# Fitting a nanobody to a four-helix bundle

How do you cover a greasy patch of helix without stranding the polar groups around it? That is the problem posed by this four-helix bundle protein from Ignavibacteria, where leucines sit among asparagine, serine and charged side chains.

Target sequence: MDKQQLLNRTKIFALEIINFVSLLPNNNVGNIISRQILKSGTSIGANYRAACRAKSKDDFRYKIKIVEEEADETLYWLQLIFESKILTDVLVEKLIKEADELTAIFTSISKTSRNS

Starting nanobody: QVQLVESGGGLVQAGDSLRLSCAASGRTDSTKLMGWFRQAPGKERERVASIWVNNGFTDYADSVKGRFTISRDNAKRTLYLQMNTLKPEDTAVYYCAAYENVDTQYWGQGTQVTVSS

Predicted complex (target, then binder):
């Protein structure tokens, strides 16, 4: 997967997160979780864009670590939604799978950047 | 309140095509997601396809990818399901659904699709 494909994939994921939070219940739990997921889920792509414009290897490594952390945080919030029964539909399962894949991708990029 | 009325079901042969329609009426301005679900005898209802009102993003069950296409005419408030290359396994009652959120869902009465081998 090249840089442009991953930039696009993380943007699509952000748009899917924006859609997804619109379905969460309008109550205290739903509103709090919506804010957390919206922030972390859209930050994956935003920080990856910044990493692609990094001014040094150290700057790149730092920014990729942030991307990895945001992806893993997003995975956690989605798992909480599923396991708490707020939403158990295949739509949330699809987002969990994508967040897990993105976490794995950025973990790999982070490891490679530290070894080079 | 949202009312949904499905049409277009019927009896067809394997390999045939059908187009389902779902006319939406009432207060549809809060709808976020629309979709088609199906339930075969003795099975649980499953999602077939869905479409997001905001940006038109679609999702499909693996069993129908490449054969079925969901679409929406916003002006006519009509949801469609184009079903190509139908198989006996697609035999089910097909339901139209509209989601305001996870707690507020509207369902149609269903339309029968029967695919003979």
């Amino acid at each position: 997967m090249d840089k442009q494909q991953l930039l696009n994939r993380t943007k699509i994921f952000a748009l899917e997160i924006i859609n997804f939070v619109s379905l969460l219940p309008n109550n205290n739990v739903g509103n709090i979780i919506s804010r957390q997921i919206l922030k972390s889920g859209t930050s994956i792509g935003a920080n990856y864009r910044a990493a692609c414009r990094a001014k040094s290897k150290d700057d790149f490594r730092y920014k990729i670590k942030i991307v990895e952390e945001e992806a893993d945080e997003t995975l956690y919030w989605l798992q909480l939604i599923f396991e708490s029964k707020i939403l158990t539909d295949v739509l949330v399962e699809k987002l969990i799978k994508e967040a897990d894949e993105l976490t794995a991708i950025f973990t790999s990029i982070s490891k490679t950047s530290r070894n080079s | 309140q949202v009312q949904l009325v499905e049409s277009g079901g019927g009896l067809v042969q394997a390999g045939d095509s059908l187009r389902l329609s779902c006319a939406a009426s009432g207060r549809t301005d809060s709808t976020k997601l629309m979709g088609w679900f199906r339930q075969a005898p003795g099975k649980e209802r499953e999602r077939v396809a869905s479409i997001w009102v905001n940006n038109g993003f679609t999702d499909y069950a693996d069993s129908v990818k490449g054969r079925f296409t969901i679409s929406r005419d916003n002006a006519k408030r009509t949801l469609y399901l184009q079903m190509n290359t139908l198989k006996p396994e697609d035999t089910a009652v097909y339901y139209c659904a509209a989601y305001e959120n996870v707690d507020t869902q509207y369902w149609g009465q269903g339309t029968q699709v029967t695919v003979s081998s």

All structures and binding outcomes here come from computation, not experiment. Numbering is sequential along each chain rather than by an antibody scheme. Each candidate edits the current lead, initially the starting nanobody, and is compared with it.

## 1. V102W

Q: V102, in the nanobody's CDR3 loop, packs against target L23, P25 and L87 and makes a backbone hydrogen bond with L23. Does V102W help or hurt?

A: It hurts predicted binding badly. No reliable pose emerges. Tryptophan may be too bulky to let the two backbones meet.

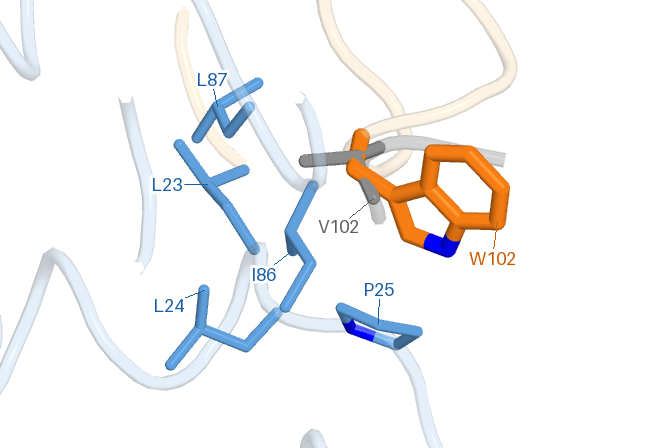
V102W near target L23, P25 and L87, with the old side chain gray, the new one orange and target residues blue. The close-ups each come from a single predicted structure, whose polar contacts are dashed; some don't hold up in repeat predictions, and the text doesn't count them.

## 2. F57V/N101I

Q: F57 in CDR2 rests on target L15 and E16, and N101 in CDR3 on target L23. Briefly: F57V/N101I and binding?

A: Predicted binding is greatly impaired, and the pose is uncertain. Valine probably cannot cover the helix as the ring does, though either edit could be responsible.

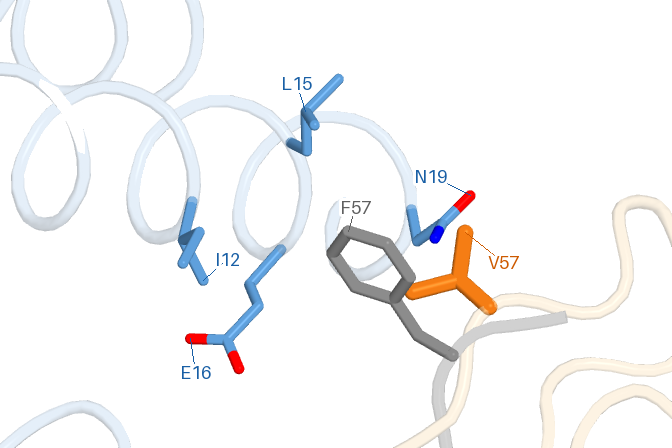
F57V beside target I12, L15 and E16.

## 3. N54L/D103F

Q: N54 in CDR2 grazes target N19, while D103 in CDR3 grazes target P25. Might the N54L/D103F variant be expected to bind more poorly?

A: Yes, much poorer binding is expected. L54 only brushes target I18 and N19. F103 packs against target P25, but the binder's V102 loses that contact, so the ring may be displacing a useful neighbor.

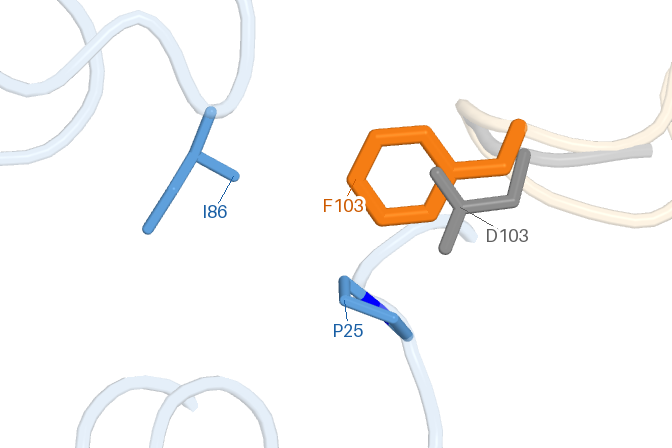
D103F beside target P25 and I86.

## 4. K32Y/N101F

Q: K32 in CDR1 lies against target S22, and N101 against target L23. Will K32Y/N101F let the binder engage more strongly?

A: No, far less strongly, by prediction. The complex cannot be placed with confidence. Two new rings might crowd this end of the target helix.

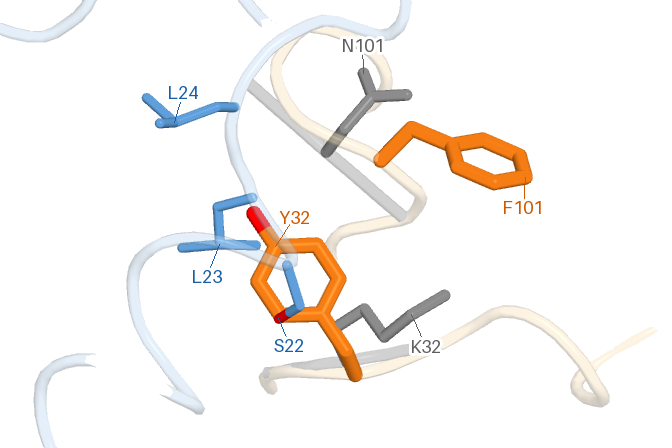
K32Y/N101F overlaid on the earlier design's pose, near target S22, L23 and L24.

## 5. L33F/Y99W

Q: L33 in CDR1 packs against target L23, which Y99 in CDR3 only skims. Does L33F/Y99W help or hurt?

A: It hurts modelled binding severely, leaving no dependable pose. Both edits add bulk around the same target leucine, where there may be little room.

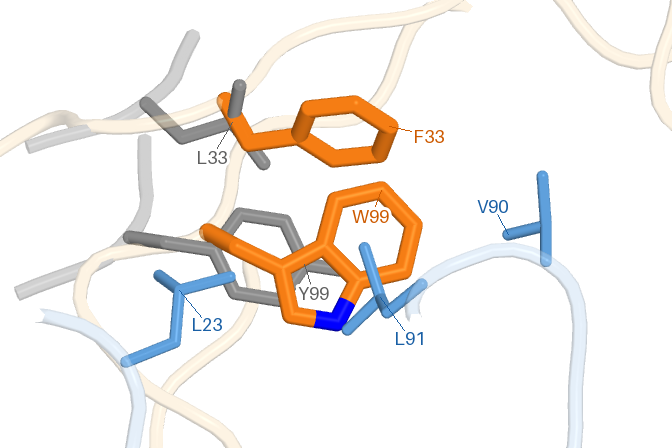
L33F/Y99W near target L23, V90 and L91.

## 6. N54I/D103N

Q: The binder's N54 and D103 make glancing contact with target N19 and P25, respectively. Briefly: N54I/D103N and binding?

A: The pair impairs predicted binding. I54 brushes target N19 and S22, and N103 still just reaches target P25. These faint contacts don't explain the decline.

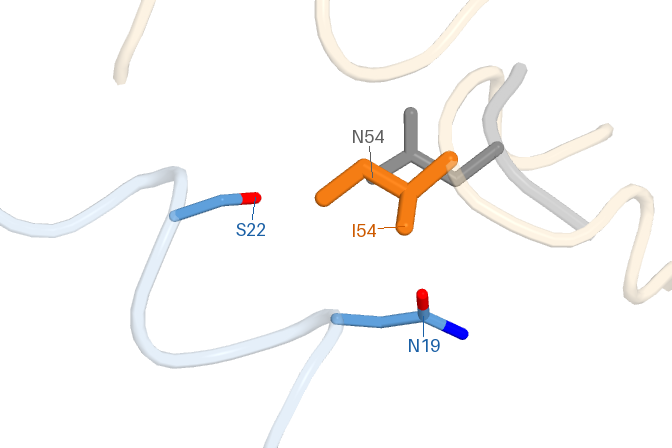
N54I beside target N19 and S22.

## 7. L33F/D59G

Q: L33 touches target L23. D59 in CDR2 packs against target L91 and forms a salt bridge with target K94. Might L33F/D59G be expected to bind more poorly?

A: Yes, it should bind far more poorly, and no convincing pose appears. Phenylalanine may fit badly, while glycine has no side chain to offer the target.

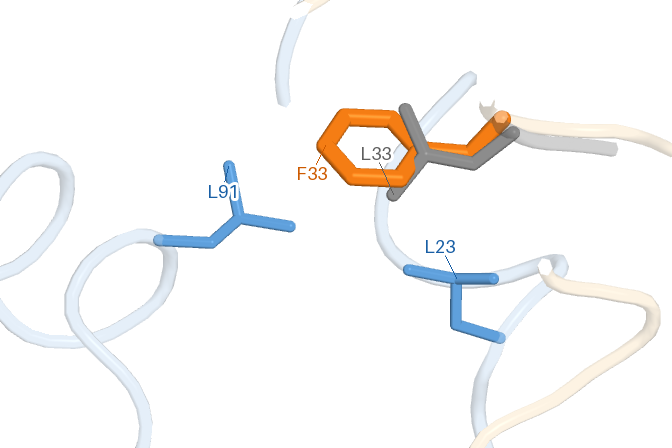
L33F near target L23 and L91.

## 8. F57R/D103R

Q: F57 covers target L15 and E16, and D103 sits at the fringe of target P25. Will F57R/D103R let the binder engage more strongly?

A: No, predicted engagement is much weaker, with no trustworthy pose. Arginine could in principle pair with target E16, but is probably a poor substitute for a ring against leucine.

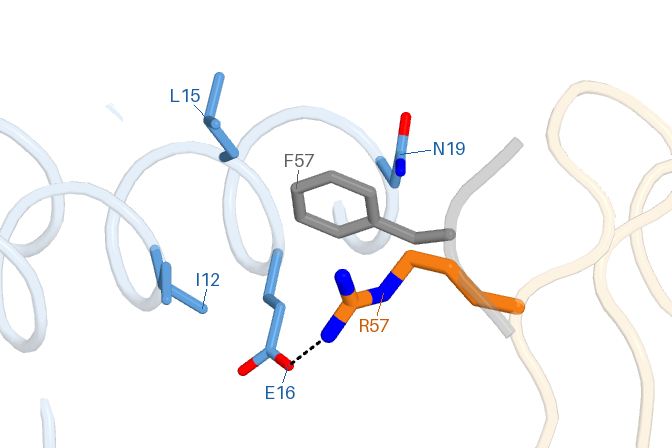
F57R near target L15, E16 and N19.

## 9. K32V/F57S

Q: K32 contacts target S22, and F57 contacts target L15 and E16. Does K32V/F57S help or hurt?

A: It hurts a great deal in the model, and the binding position is unresolved. Both side chains get shorter, plausibly leaving the target helix uncovered.

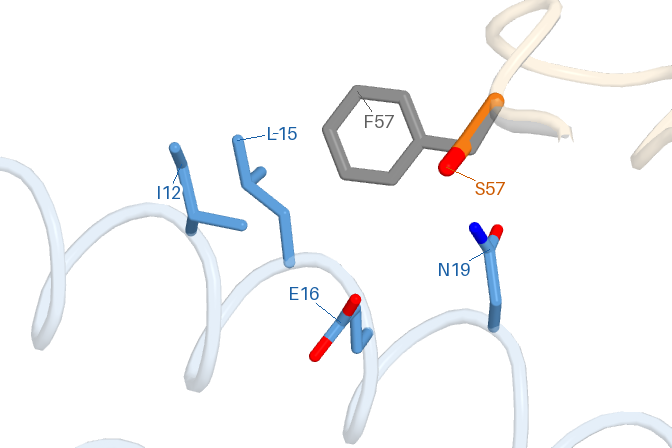
F57S overlaid on the earlier design's pose, near target I12, L15 and E16.

## 10. L33V/D59G

Q: L33 meets target L23, while D59 meets target L91 and K94. Briefly: L33V/D59G and binding?

A: Computed binding is heavily impaired. V33 packs against target L23 and L91, but G59 hardly reaches target L91 or K94.

Elsewhere, the binder's R47 gains contact with target D89 and a hydrogen bond to the backbone of target T88, and its S50 meets target L91. Its V102, however, stops packing against target L23. The smaller residues seem to let the nanobody shift, at CDR3's expense.

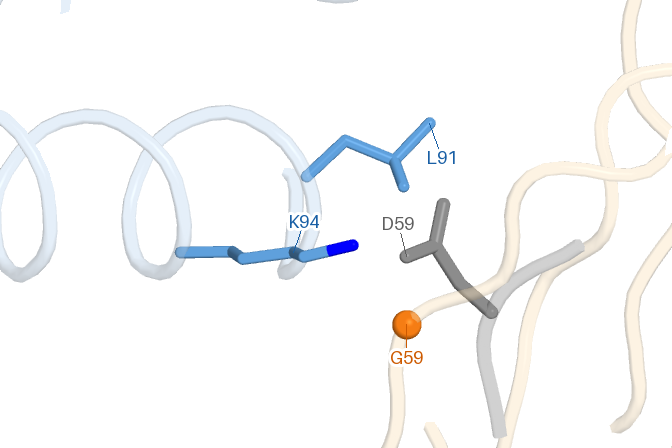
D59G beside target L91 and K94.

## 11. K32Q/N101P

Q: K32 and N101 lean on neighboring target residues, S22 and L23. Might K32Q/N101P be expected to bind more poorly?

A: Yes, far poorer binding is expected, without a credible pose. Glutamine removes a charge, and proline could distort the backbone beside the binder's hydrogen-bonded V102.

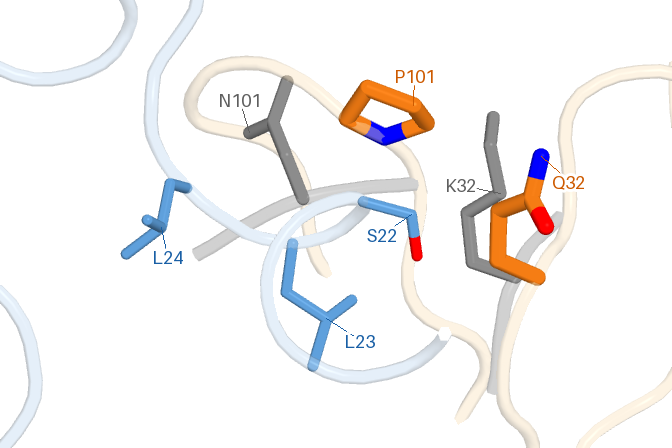
K32Q/N101P overlaid on the earlier design's pose, near target S22, L23 and L24.

## 12. N55R/D103Y

Q: N55 in CDR2 hydrogen-bonds to target N19, and D103 lightly touches target P25. Will N55R/D103Y let the binder engage more strongly?

A: No, it is predicted to engage far less strongly. The pose is doubtful. Arginine may be too long to preserve the hydrogen bond, and tyrosine may crowd CDR3.

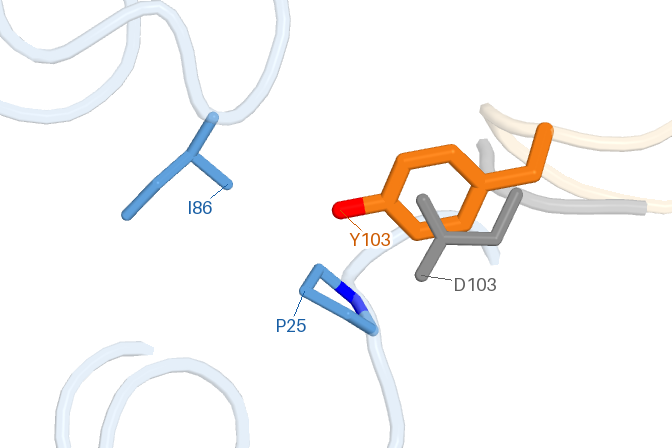
D103Y beside target P25 and I86.

## 13. N54D/F57P

Q: N54 skims target N19, and F57 lies across target L15 and E16. Does N54D/F57P help or hurt?

A: It hurts predicted binding sharply, and no clear pose is found. Proline removes the aromatic ring and may bend CDR2, though the new aspartate could also contribute.

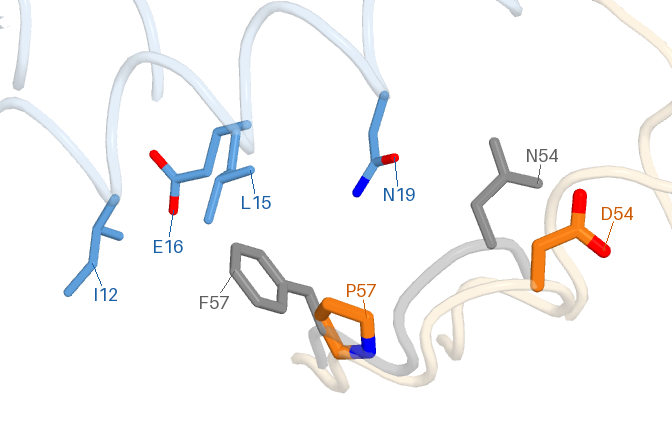
N54D/F57P near target L15, E16 and N19.

## 14. L33A/Y99F

Q: L33 presses on target L23, with Y99 at that leucine's edge. Briefly: L33A/Y99F and binding?

A: Modelled binding suffers greatly, and the placement is unreliable. Alanine probably leaves a gap beside target L23, although the lost tyrosine hydroxyl may matter too.

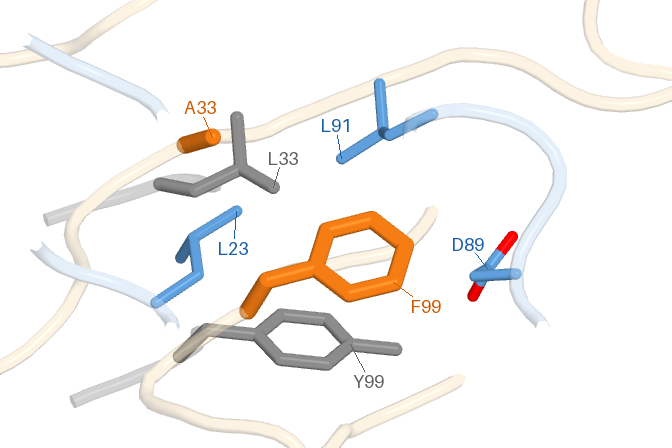
L33A/Y99F near target L23, D89 and L91.

## 15. N54L/D59I

Q: N54 is in faint contact with target N19, while D59 packs against target L91 and pairs with target K94. Might N54L/D59I be expected to bind more poorly?

A: No, it should bind better, and it becomes the current lead. L54 merely grazes target I18 and N19. I59 gives up the salt bridge but packs against target L91 and K94.

Isoleucine plausibly suits both the leucine and lysine's hydrocarbon stem, though neither edit is tested alone. N54L also appears in candidate 3, which points suspicion there toward D103F.

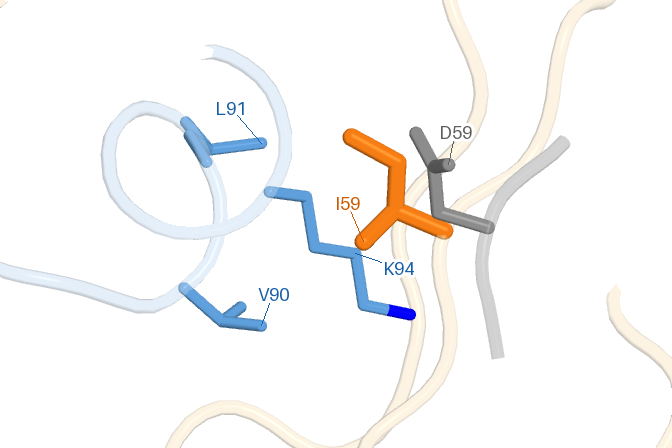
D59I beside target V90, L91 and K94.

## 16. L54S

Q: The current lead's L54 brushes target I18 and N19. Will L54S let the binder engage more strongly?

A: Yes, more strongly, by prediction, so this becomes the current lead, with I59 retained. S54 hydrogen-bonds to target N19. Its short hydroxyl side chain seems to find a geometry that the original asparagine misses and leucine cannot offer.

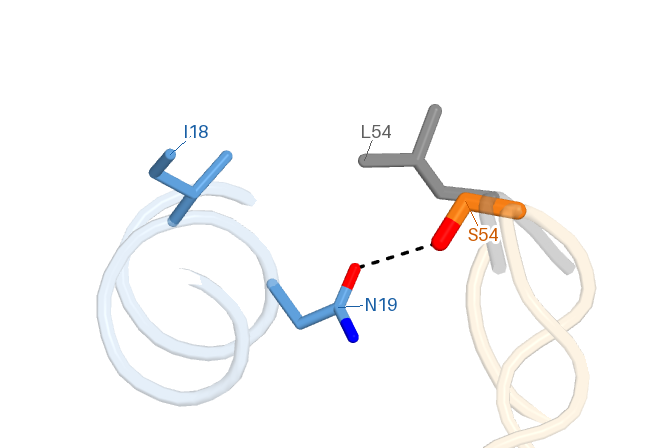
L54S beside target I18 and N19.

## 17. E100D/N101I

Q: E100 in CDR3 skirts target S22 and L23, and N101 packs against that leucine. Does E100D/N101I help or hurt?

A: It hurts predicted binding considerably, with no secure pose. Either the shorter acid or the branched isoleucine might disturb the loop's shape.

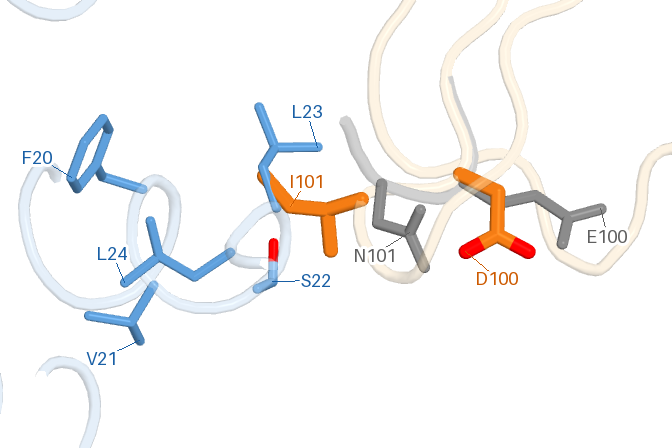
E100D/N101I overlaid on the earlier design's pose, near target S22, L23 and L24.

## What this target wants

The best design is candidate 16, carrying N54S/D59I relative to the start. It is predicted to bind far better than the starting nanobody, with a confidently modelled interface.

Final sequence: QVQLVESGGGLVQAGDSLRLSCAASGRTDSTKLMGWFRQAPGKERERVASIWVSNGFTIYADSVKGRFTISRDNAKRTLYLQMNTLKPEDTAVYYCAAYENVDTQYWGQGTQVTVSS

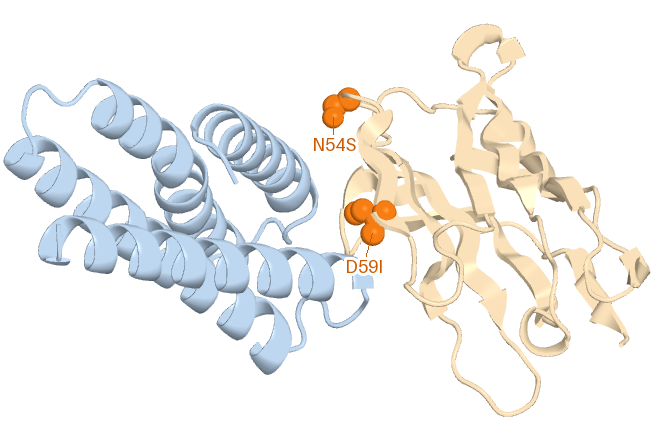
The final complex, with the target pale blue, the binder pale orange and the side chains that differ from the start as orange spheres.

The predictions favor a snug surround for target L23, supplied by the binder's L33, W52, N101 and V102. Keep valine at 102, with its backbone hydrogen bond, and K32 against target S22.

Along that same helix, they favor short polar partners for target N19: the binder's S54 and N55. Its W52 also covers target N19 and F20, while the ring of F57 spans target I12, L15 and E16.

At target L91 and K94, they favor a hydrophobic side chain such as the binder's I59. Framework residues handle the charges, with R47 pairing with target D89 and D62 with target K94, although the binder's K65 puts a like charge near that lysine.

The predictions discourage tryptophan at binder position 102, glycine at 59, and replacing K32, L33, F57, N101 or D103. Except at 102, those warnings come from paired edits, so the individual culprits remain uncertain.